Substitutions in a minibinder against an HPF/RaiA family protein

The target is an HPF/RaiA family ribosome-associated protein from Comamonadaceae: MQVIFESRHPQGGALREEALQRVRFVLRRLGAVVPRAKVMFTDINGPRGGVDKHCLLEVKTEKSGVLVISSLASDWRTALDEGLERLVRALTRTLHRQQKPVRGRLVKQDTETL

The starting design is an 84-residue minibinder: MSKEEIVWEVFEELSKTELGKELRDKKIIKKIKVYELDDGIEIILPKKLVGDSDFLNAFVRLYMEYAGEDYKEPFTFIPMEIEQ

The predicted pose of the binder on its target:
Amino acid sequence: MQVIFESRHPQGGALREEALQRVRFVLRRLGAVVPRAKVMFTDINGPRGGVDKHCLLEVKTEKSGVLVISSLASDWRTALDEGLERLVRALTRTLHRQQKPVRGRLVKQDTETL
Amino acid sequence: MSKEEIVWEVFEELSKTELGKELRDKKIIKKIKVYELDDGIEIILPKKLVGDSDFLNAFVRLYMEYAGEDYKEPFTFIPMEIEQ
């Protein structure tokens, strides 16, 4: 998996190696379906301040094209972690849509085995 | 005002800029979908816009300005899968 990091803020850029390691770790099991990922840190001037660190996570999938998660937090580490969590959920939904679903409930189940 | 309505106002504002000039095309606007999910907002966009980080950054910035107290909204941008 190729991981690309960009930051439009110098302090965000200082987190480059940590961000790359975290993305590679979280997405390591998805490398066969995600050959490329990109992380971008920006500082967005919000109306209230305090919650203004923006993380874009772009992944290129082999079958579904590009998917991008946008997340905001008071610091880039938190924005990245929350973004990665949402990215994994979004990828899981996309991969399951490419399978023929068995007729049933896809909303929630009161009993589940593994 | 719903979160979806805020998204559409942001798109209208972006259409006035160079970054969002594709949003001036009514055929593109008709294909855009916005879904309010439990864990954020999912937006179906043309592949070119999903891959344009400058556009996405401008979108998020403007959404924060319009939403005010709700500006922490996470987004998932997905390319249109019209021609498989």

The site is a stretch of target β-sheet, with exposed Val66, Val68 and Leu72, bordered by loops and an arginine-rich helix. The binder lays its fourth helix on the sheet and pairs its third strand with the edge. All structures and changes in binding described here come from computation, not experiment. Each trial modifies the reference, the best design so far, and its substitutions are kept only if predicted binding improves.

1. In p.Leu37Met + p.Glu69Val, the original Leu37 grazes target Arg93, and loop residue Glu69 forms a salt bridge with target Arg48. Predicted binding is essentially unchanged. Neither new residue keeps a steady contact, suggesting that this bridge contributes little.

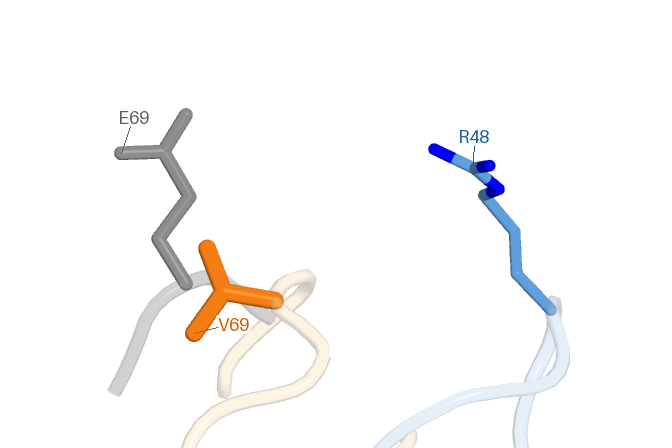
Binder p.Glu69Val beside target Arg48, with the old side chain gray, the new one orange and the target blue. Throughout, dashed lines are the polar contacts of just the one model drawn; a bond that most other predictions lack is treated as absent in the text.

2. The pair p.Leu56Trp + p.Val60Leu alters the fourth helix, where binder Leu56 rests on target Leu56 and Val68, and Val60 on target Ile44, His54 and Leu72. Predicted binding is far weaker. No reliable complex emerges, perhaps because the added bulk keeps the helix off the sheet.

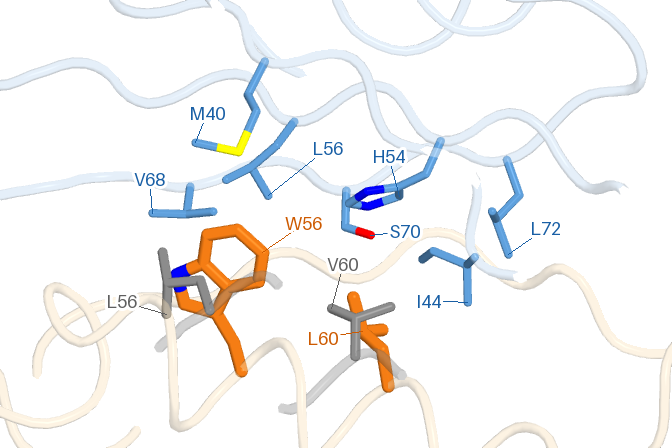
Binder p.Leu56Trp + p.Val60Leu among target Ile44, His54, Leu56 and Val68.

3. With p.Asp39Gln + p.Val60Phe, the same valine changes alongside a loop aspartate that makes a backbone hydrogen bond to target Arg86 and a salt bridge with target Arg89. The variant is predicted to bind much worse. Its placement is uncertain, and either lost charge or crowding could be responsible.

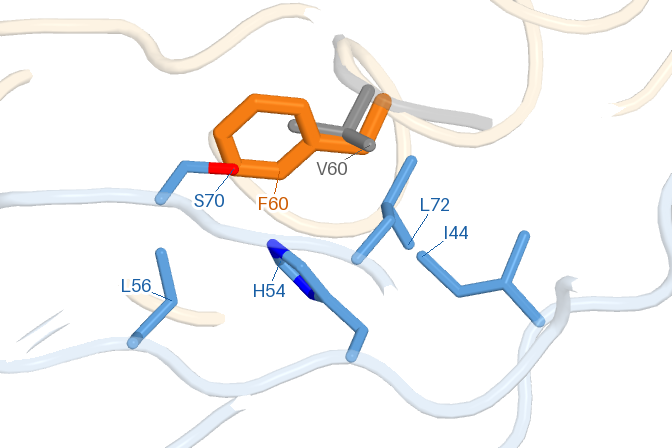
Binder p.Val60Phe near target Ile44, His54 and Leu72.

4. In p.Asn57Val + p.Val60Leu, Val60 is replaced along with its helical neighbor Asn57, which hydrogen-bonds to target His54. This is predicted to diminish binding. Val57 cannot make that bond and only brushes the target, while Leu60 reaches target Ile44 and His54 but not Leu72. Either loss may matter.

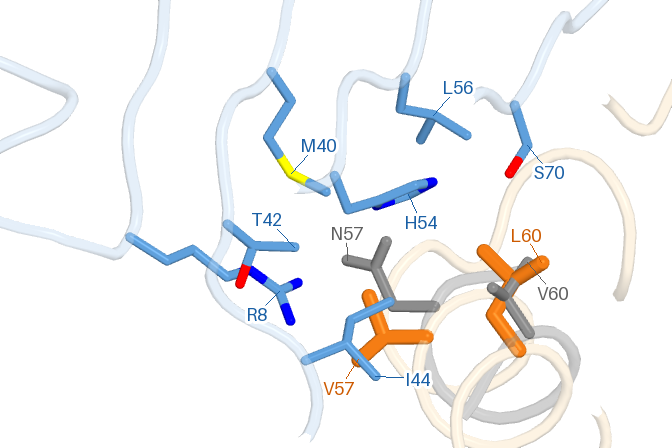
Binder p.Asn57Val + p.Val60Leu near target Arg8, Ile44 and His54.

5. The substitutions p.Leu56Met + p.Val60Thr revisit the helix residues lying over target Val68 and Ile44. Predicted binding is weaker. Met56 keeps target Leu56 but loses Val68, and Thr60 hydrogen-bonds to target His54 and Ser70 but loses Ile44. The polar bonds apparently do not repay the lost nonpolar packing.

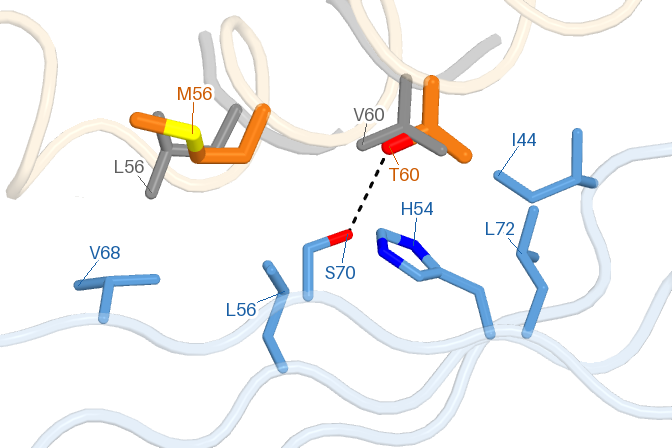
Binder p.Leu56Met + p.Val60Thr with target His54, Leu56, Val68 and Ser70.

6. In p.Lys72Asp + p.Pro74Gln, the outgoing loop residues touch target Val51 and Arg86, respectively. The variant is predicted to bind about equally well. Asp72 has no lasting partner, while Gln74 lies against target Ser71 and Arg86, so this loop seems to allow some variation.

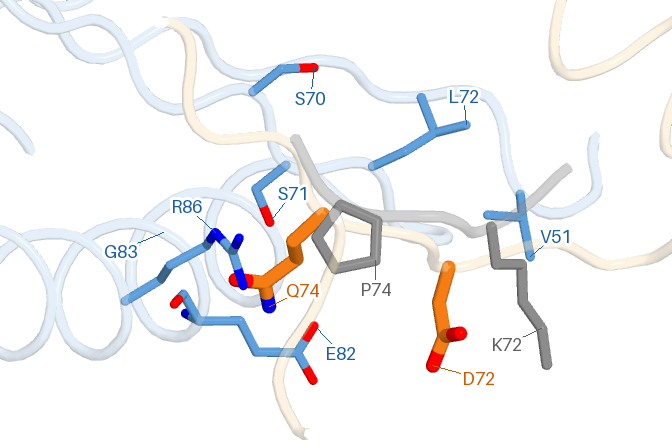
Binder p.Lys72Asp + p.Pro74Gln near target Val51, Ser71 and Arg86.

7. The pair p.Tyr71Trp + p.Thr76Met replaces a loop tyrosine that skims target Leu72 and a strand threonine resting on target Ile69. Predicted binding stays about level. Trp71 packs against target Leu72 and Met76 retains the threonine's partner, but losses elsewhere, including binder Met64's contact with that leucine, may cancel any gain.

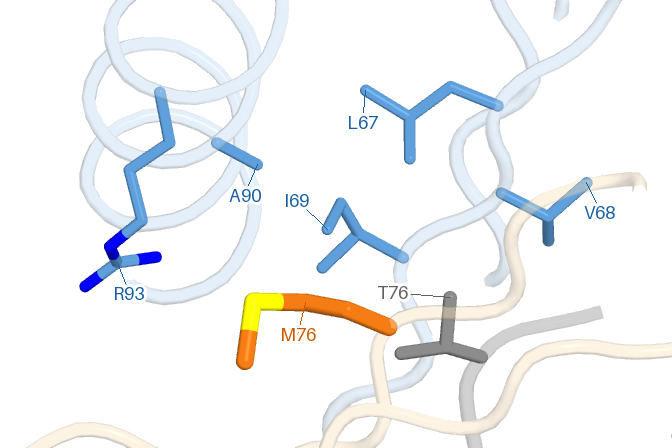
Binder p.Thr76Met near target Leu67, Ile69 and Arg93.

8. In p.Asp54Glu + p.Val60Phe, a helix aspartate salt-bridged to target Arg8 changes together with the valine over target His54. Predicted binding is much weaker, and no dependable arrangement is found. Phe60, shared with trial 3, is the likelier cause, although it is not tested alone.

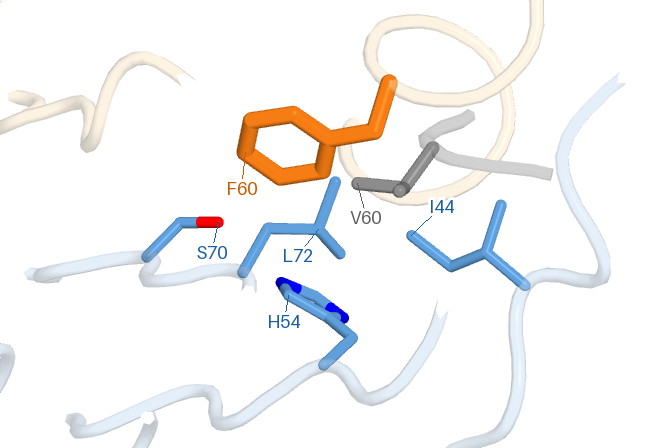
Binder p.Val60Phe with target Ile44, His54, Ser70 and Leu72.

9. With p.Asn57Asp + p.Pro79Phe, the asparagine bonded to target His54 and a strand proline on target Val66 are replaced. Predicted binding is stronger, and the variant becomes the reference. The binder shifts, with Phe79 pairing its backbone with target Val68 and packing against target Val68 and Ser70. Asp57 only lightly touches target Thr42, Ile44 and His54. Proline lacks a backbone NH, so replacing it plausibly helps strand pairing, though the two effects cannot be separated.

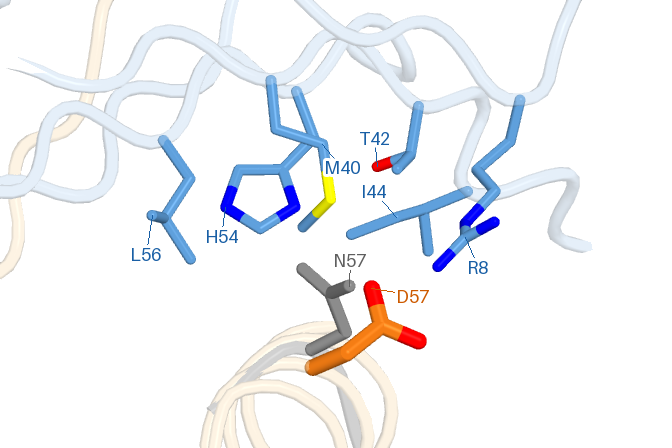
Binder p.Asn57Asp near target Arg8, Thr42, Ile44 and His54.

10. In p.Glu42Arg + p.Glu83Gln, second-strand Glu42 starts out salt-bridged to target Arg93, and Glu83 grazes target Arg97. The pair is predicted to diminish binding. The binder sits differently, with Arg42 near target Arg97 and Gln83 unengaged. Repulsion between the arginines is a likely contributor.

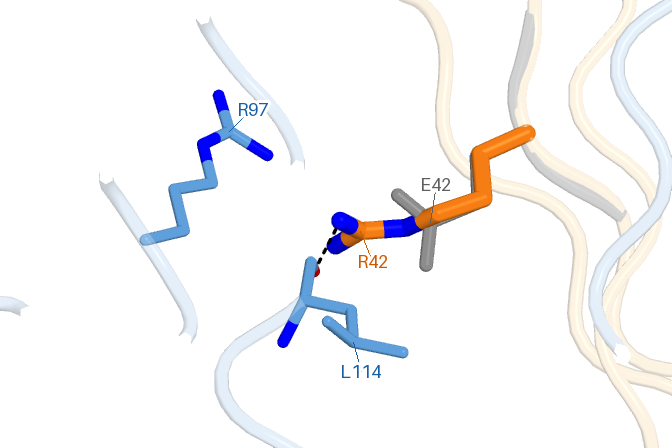
Binder p.Glu42Arg with target Arg97 and Leu114.

11. The substitutions p.Glu42Ala + p.Glu81Leu replace that same partner of target Arg93 and a strand glutamate bonded to the backbone of target Val66. Predicted binding is weaker. Ala42 makes no steady contact, and Leu81 merely brushes target Ser64, Gly65 and Val66. Lost attraction and a loosened strand end may both count.

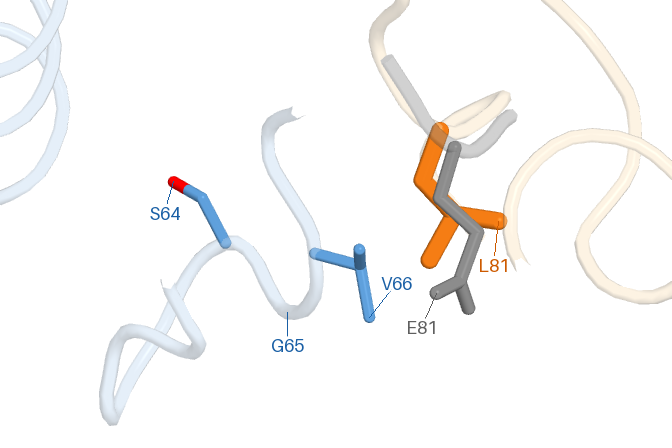
Binder p.Glu81Leu beside target Ser64, Gly65 and Val66.

12. In p.Thr76Glu + p.Phe77Ser, the strand's Thr76 has been resting on target Arg86, and Phe77 both pairs with and packs against target Ser70. The variant is predicted to bind worse. The binder moves and neither replacement holds a contact, perhaps because both favor β-structure less and serine offers little packing surface.

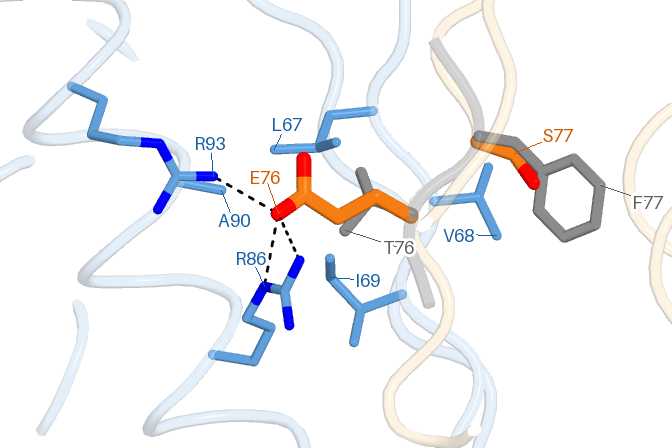
Binder p.Thr76Glu + p.Phe77Ser near target Val68, Ile69 and Arg86.

13. The pair p.Glu42Asp + p.Val50Ala shortens the partner of target Arg93 and a third-helix valine covering target Val66 and Val68. It is predicted to diminish binding. Asp42 forms no bridge and Ala50 scarcely meets the valines, suggesting that reach matters at one or both positions.

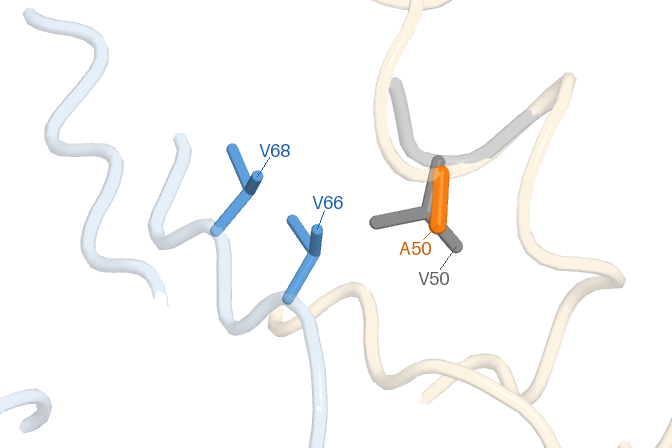
Binder p.Val50Ala beside target Val66 and Val68.

14. In p.Lys72Arg + p.Phe75Glu, loop residue Lys72 has no steady contact, while Phe75 pairs its backbone with target Leu72. The substitutions are predicted to boost binding and join the reference. Arg72 stays free and Glu75 grazes target Ser70, so local contacts do not explain the gain. Binder Asp39 regains its bridge to target Arg89, which may help.

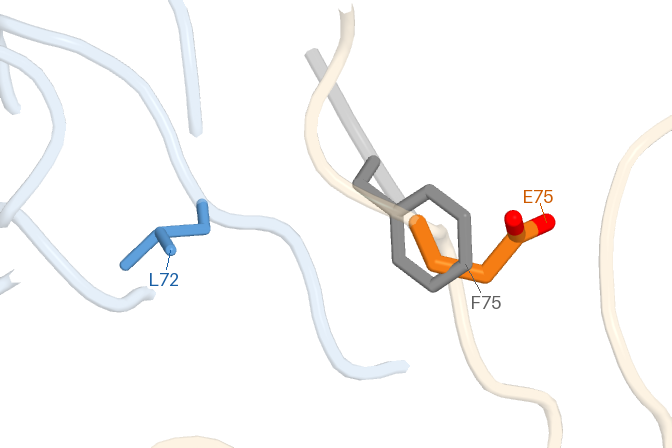
Binder p.Phe75Glu beside target Leu72.

15. With p.Pro74Thr + p.Phe77Ser, a proline now lying on target Val51 and Leu72 changes alongside the phenylalanine on target Ser70. Predicted binding is far weaker, with no trustworthy placement. Ser77 recurs from trial 12, suggesting that the ring matters, and losing proline may also loosen the loop.

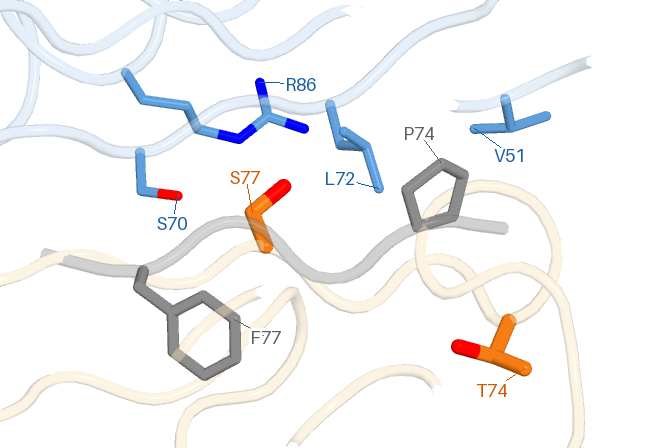
Binder p.Pro74Thr + p.Phe77Ser near target Val51, Ser70 and Leu72.

16. The substitutions p.Lys30Gln + p.Glu83Leu affect the second helix and the tail, where neither residue steadily touches the target. The variant is predicted to bind better and becomes the reference. Gln30 remains unengaged, but Leu83 settles against target Ser64 and binder Glu81 against target Val66, possibly securing the strand's end.

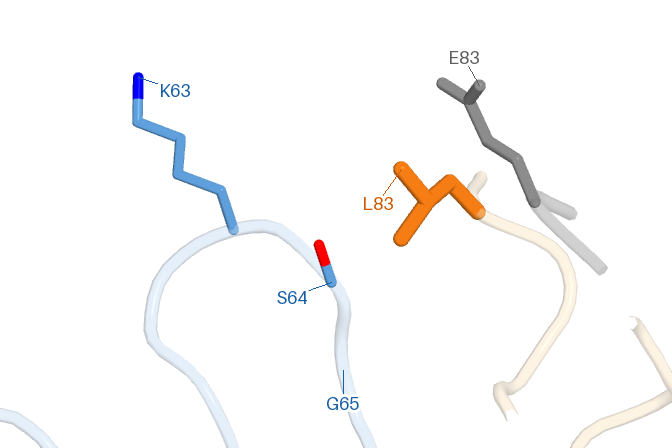
Binder p.Glu83Leu beside target Lys63, Ser64 and Gly65.

17. In p.Phe79Glu + p.Met80Lys, charges replace the strand phenylalanine on target Val68 and Ser70 and the methionine on target Leu67. This is predicted to diminish binding greatly. No reliable complex results, probably because charged groups are costly to bury against this largely nonpolar edge.

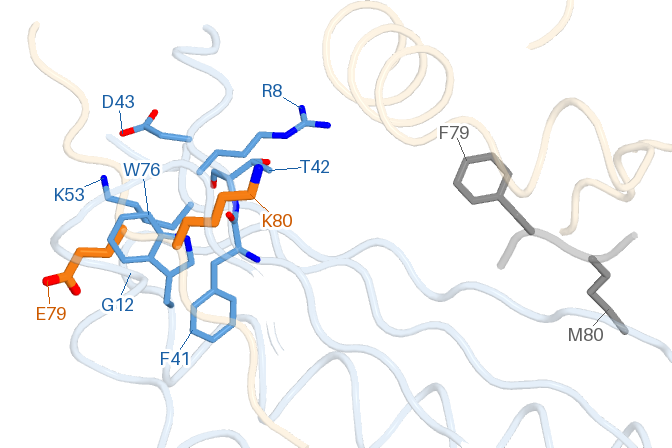
Binder p.Phe79Glu + p.Met80Lys with target Arg8, Phe41, Thr42 and Trp76.

18. The pair p.Val60Thr + p.Phe79Tyr introduces hydroxyls where Val60 meets target Ile44 and His54, and Phe79 meets target Val68 and Ser70. Predicted binding is weaker. Those contacts persist and Thr60 hydrogen-bonds to target Ser70, though binder Pro74 leaves target Val51. The contacts offer no clear explanation, but partly burying a hydroxyl may carry a cost.

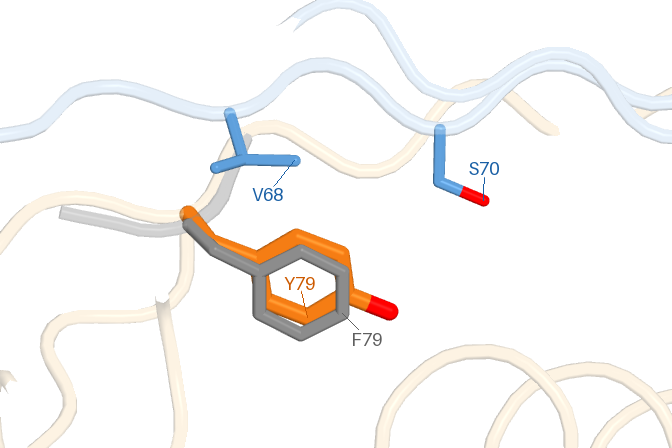
Binder p.Phe79Tyr beside target Val68 and Ser70.

The best design comes from trial 16 and is predicted to bind far better than the start. It carries p.Lys30Gln + p.Asn57Asp + p.Lys72Arg + p.Phe75Glu + p.Pro79Phe + p.Glu83Leu: MSKEEIVWEVFEELSKTELGKELRDKKIIQKIKVYELDDGIEIILPKKLVGDSDFLDAFVRLYMEYAGEDYREPETFIFMEILQ

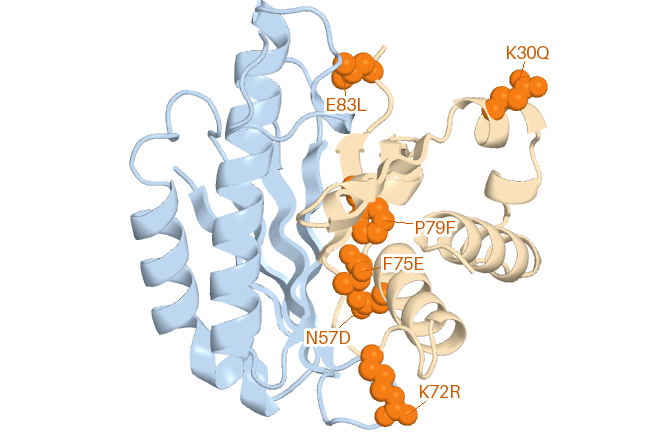
The final complex, with the target pale blue, the binder pale orange and side chains differing from the start as orange spheres.

The predictions favor a binder strand whose Phe77, Phe79 and Glu81 pair with the backbones of target Ser70, Val68 and Val66, supported by nonpolar Ile78, Met80 and Leu83. Over the sheet they favor aliphatic side chains of the present size at binder Val50, Leu56 and Val60. Acids suit the surrounding arginines: in the final model, binder Asp39 bridges to target Arg89 and Arg93, and binder Asp54 and Asp57 to target Arg8, with Asp57 also hydrogen-bonding to target Thr42 and His54.

Because substitutions come in pairs, advice on any single position is tentative. The predictions favor keeping binder Glu42, although its bridge is absent from the final model, and avoiding extra bulk at binder positions 56 and 60, a hydroxyl at 60, serine at 77 and charges at 79 and 80.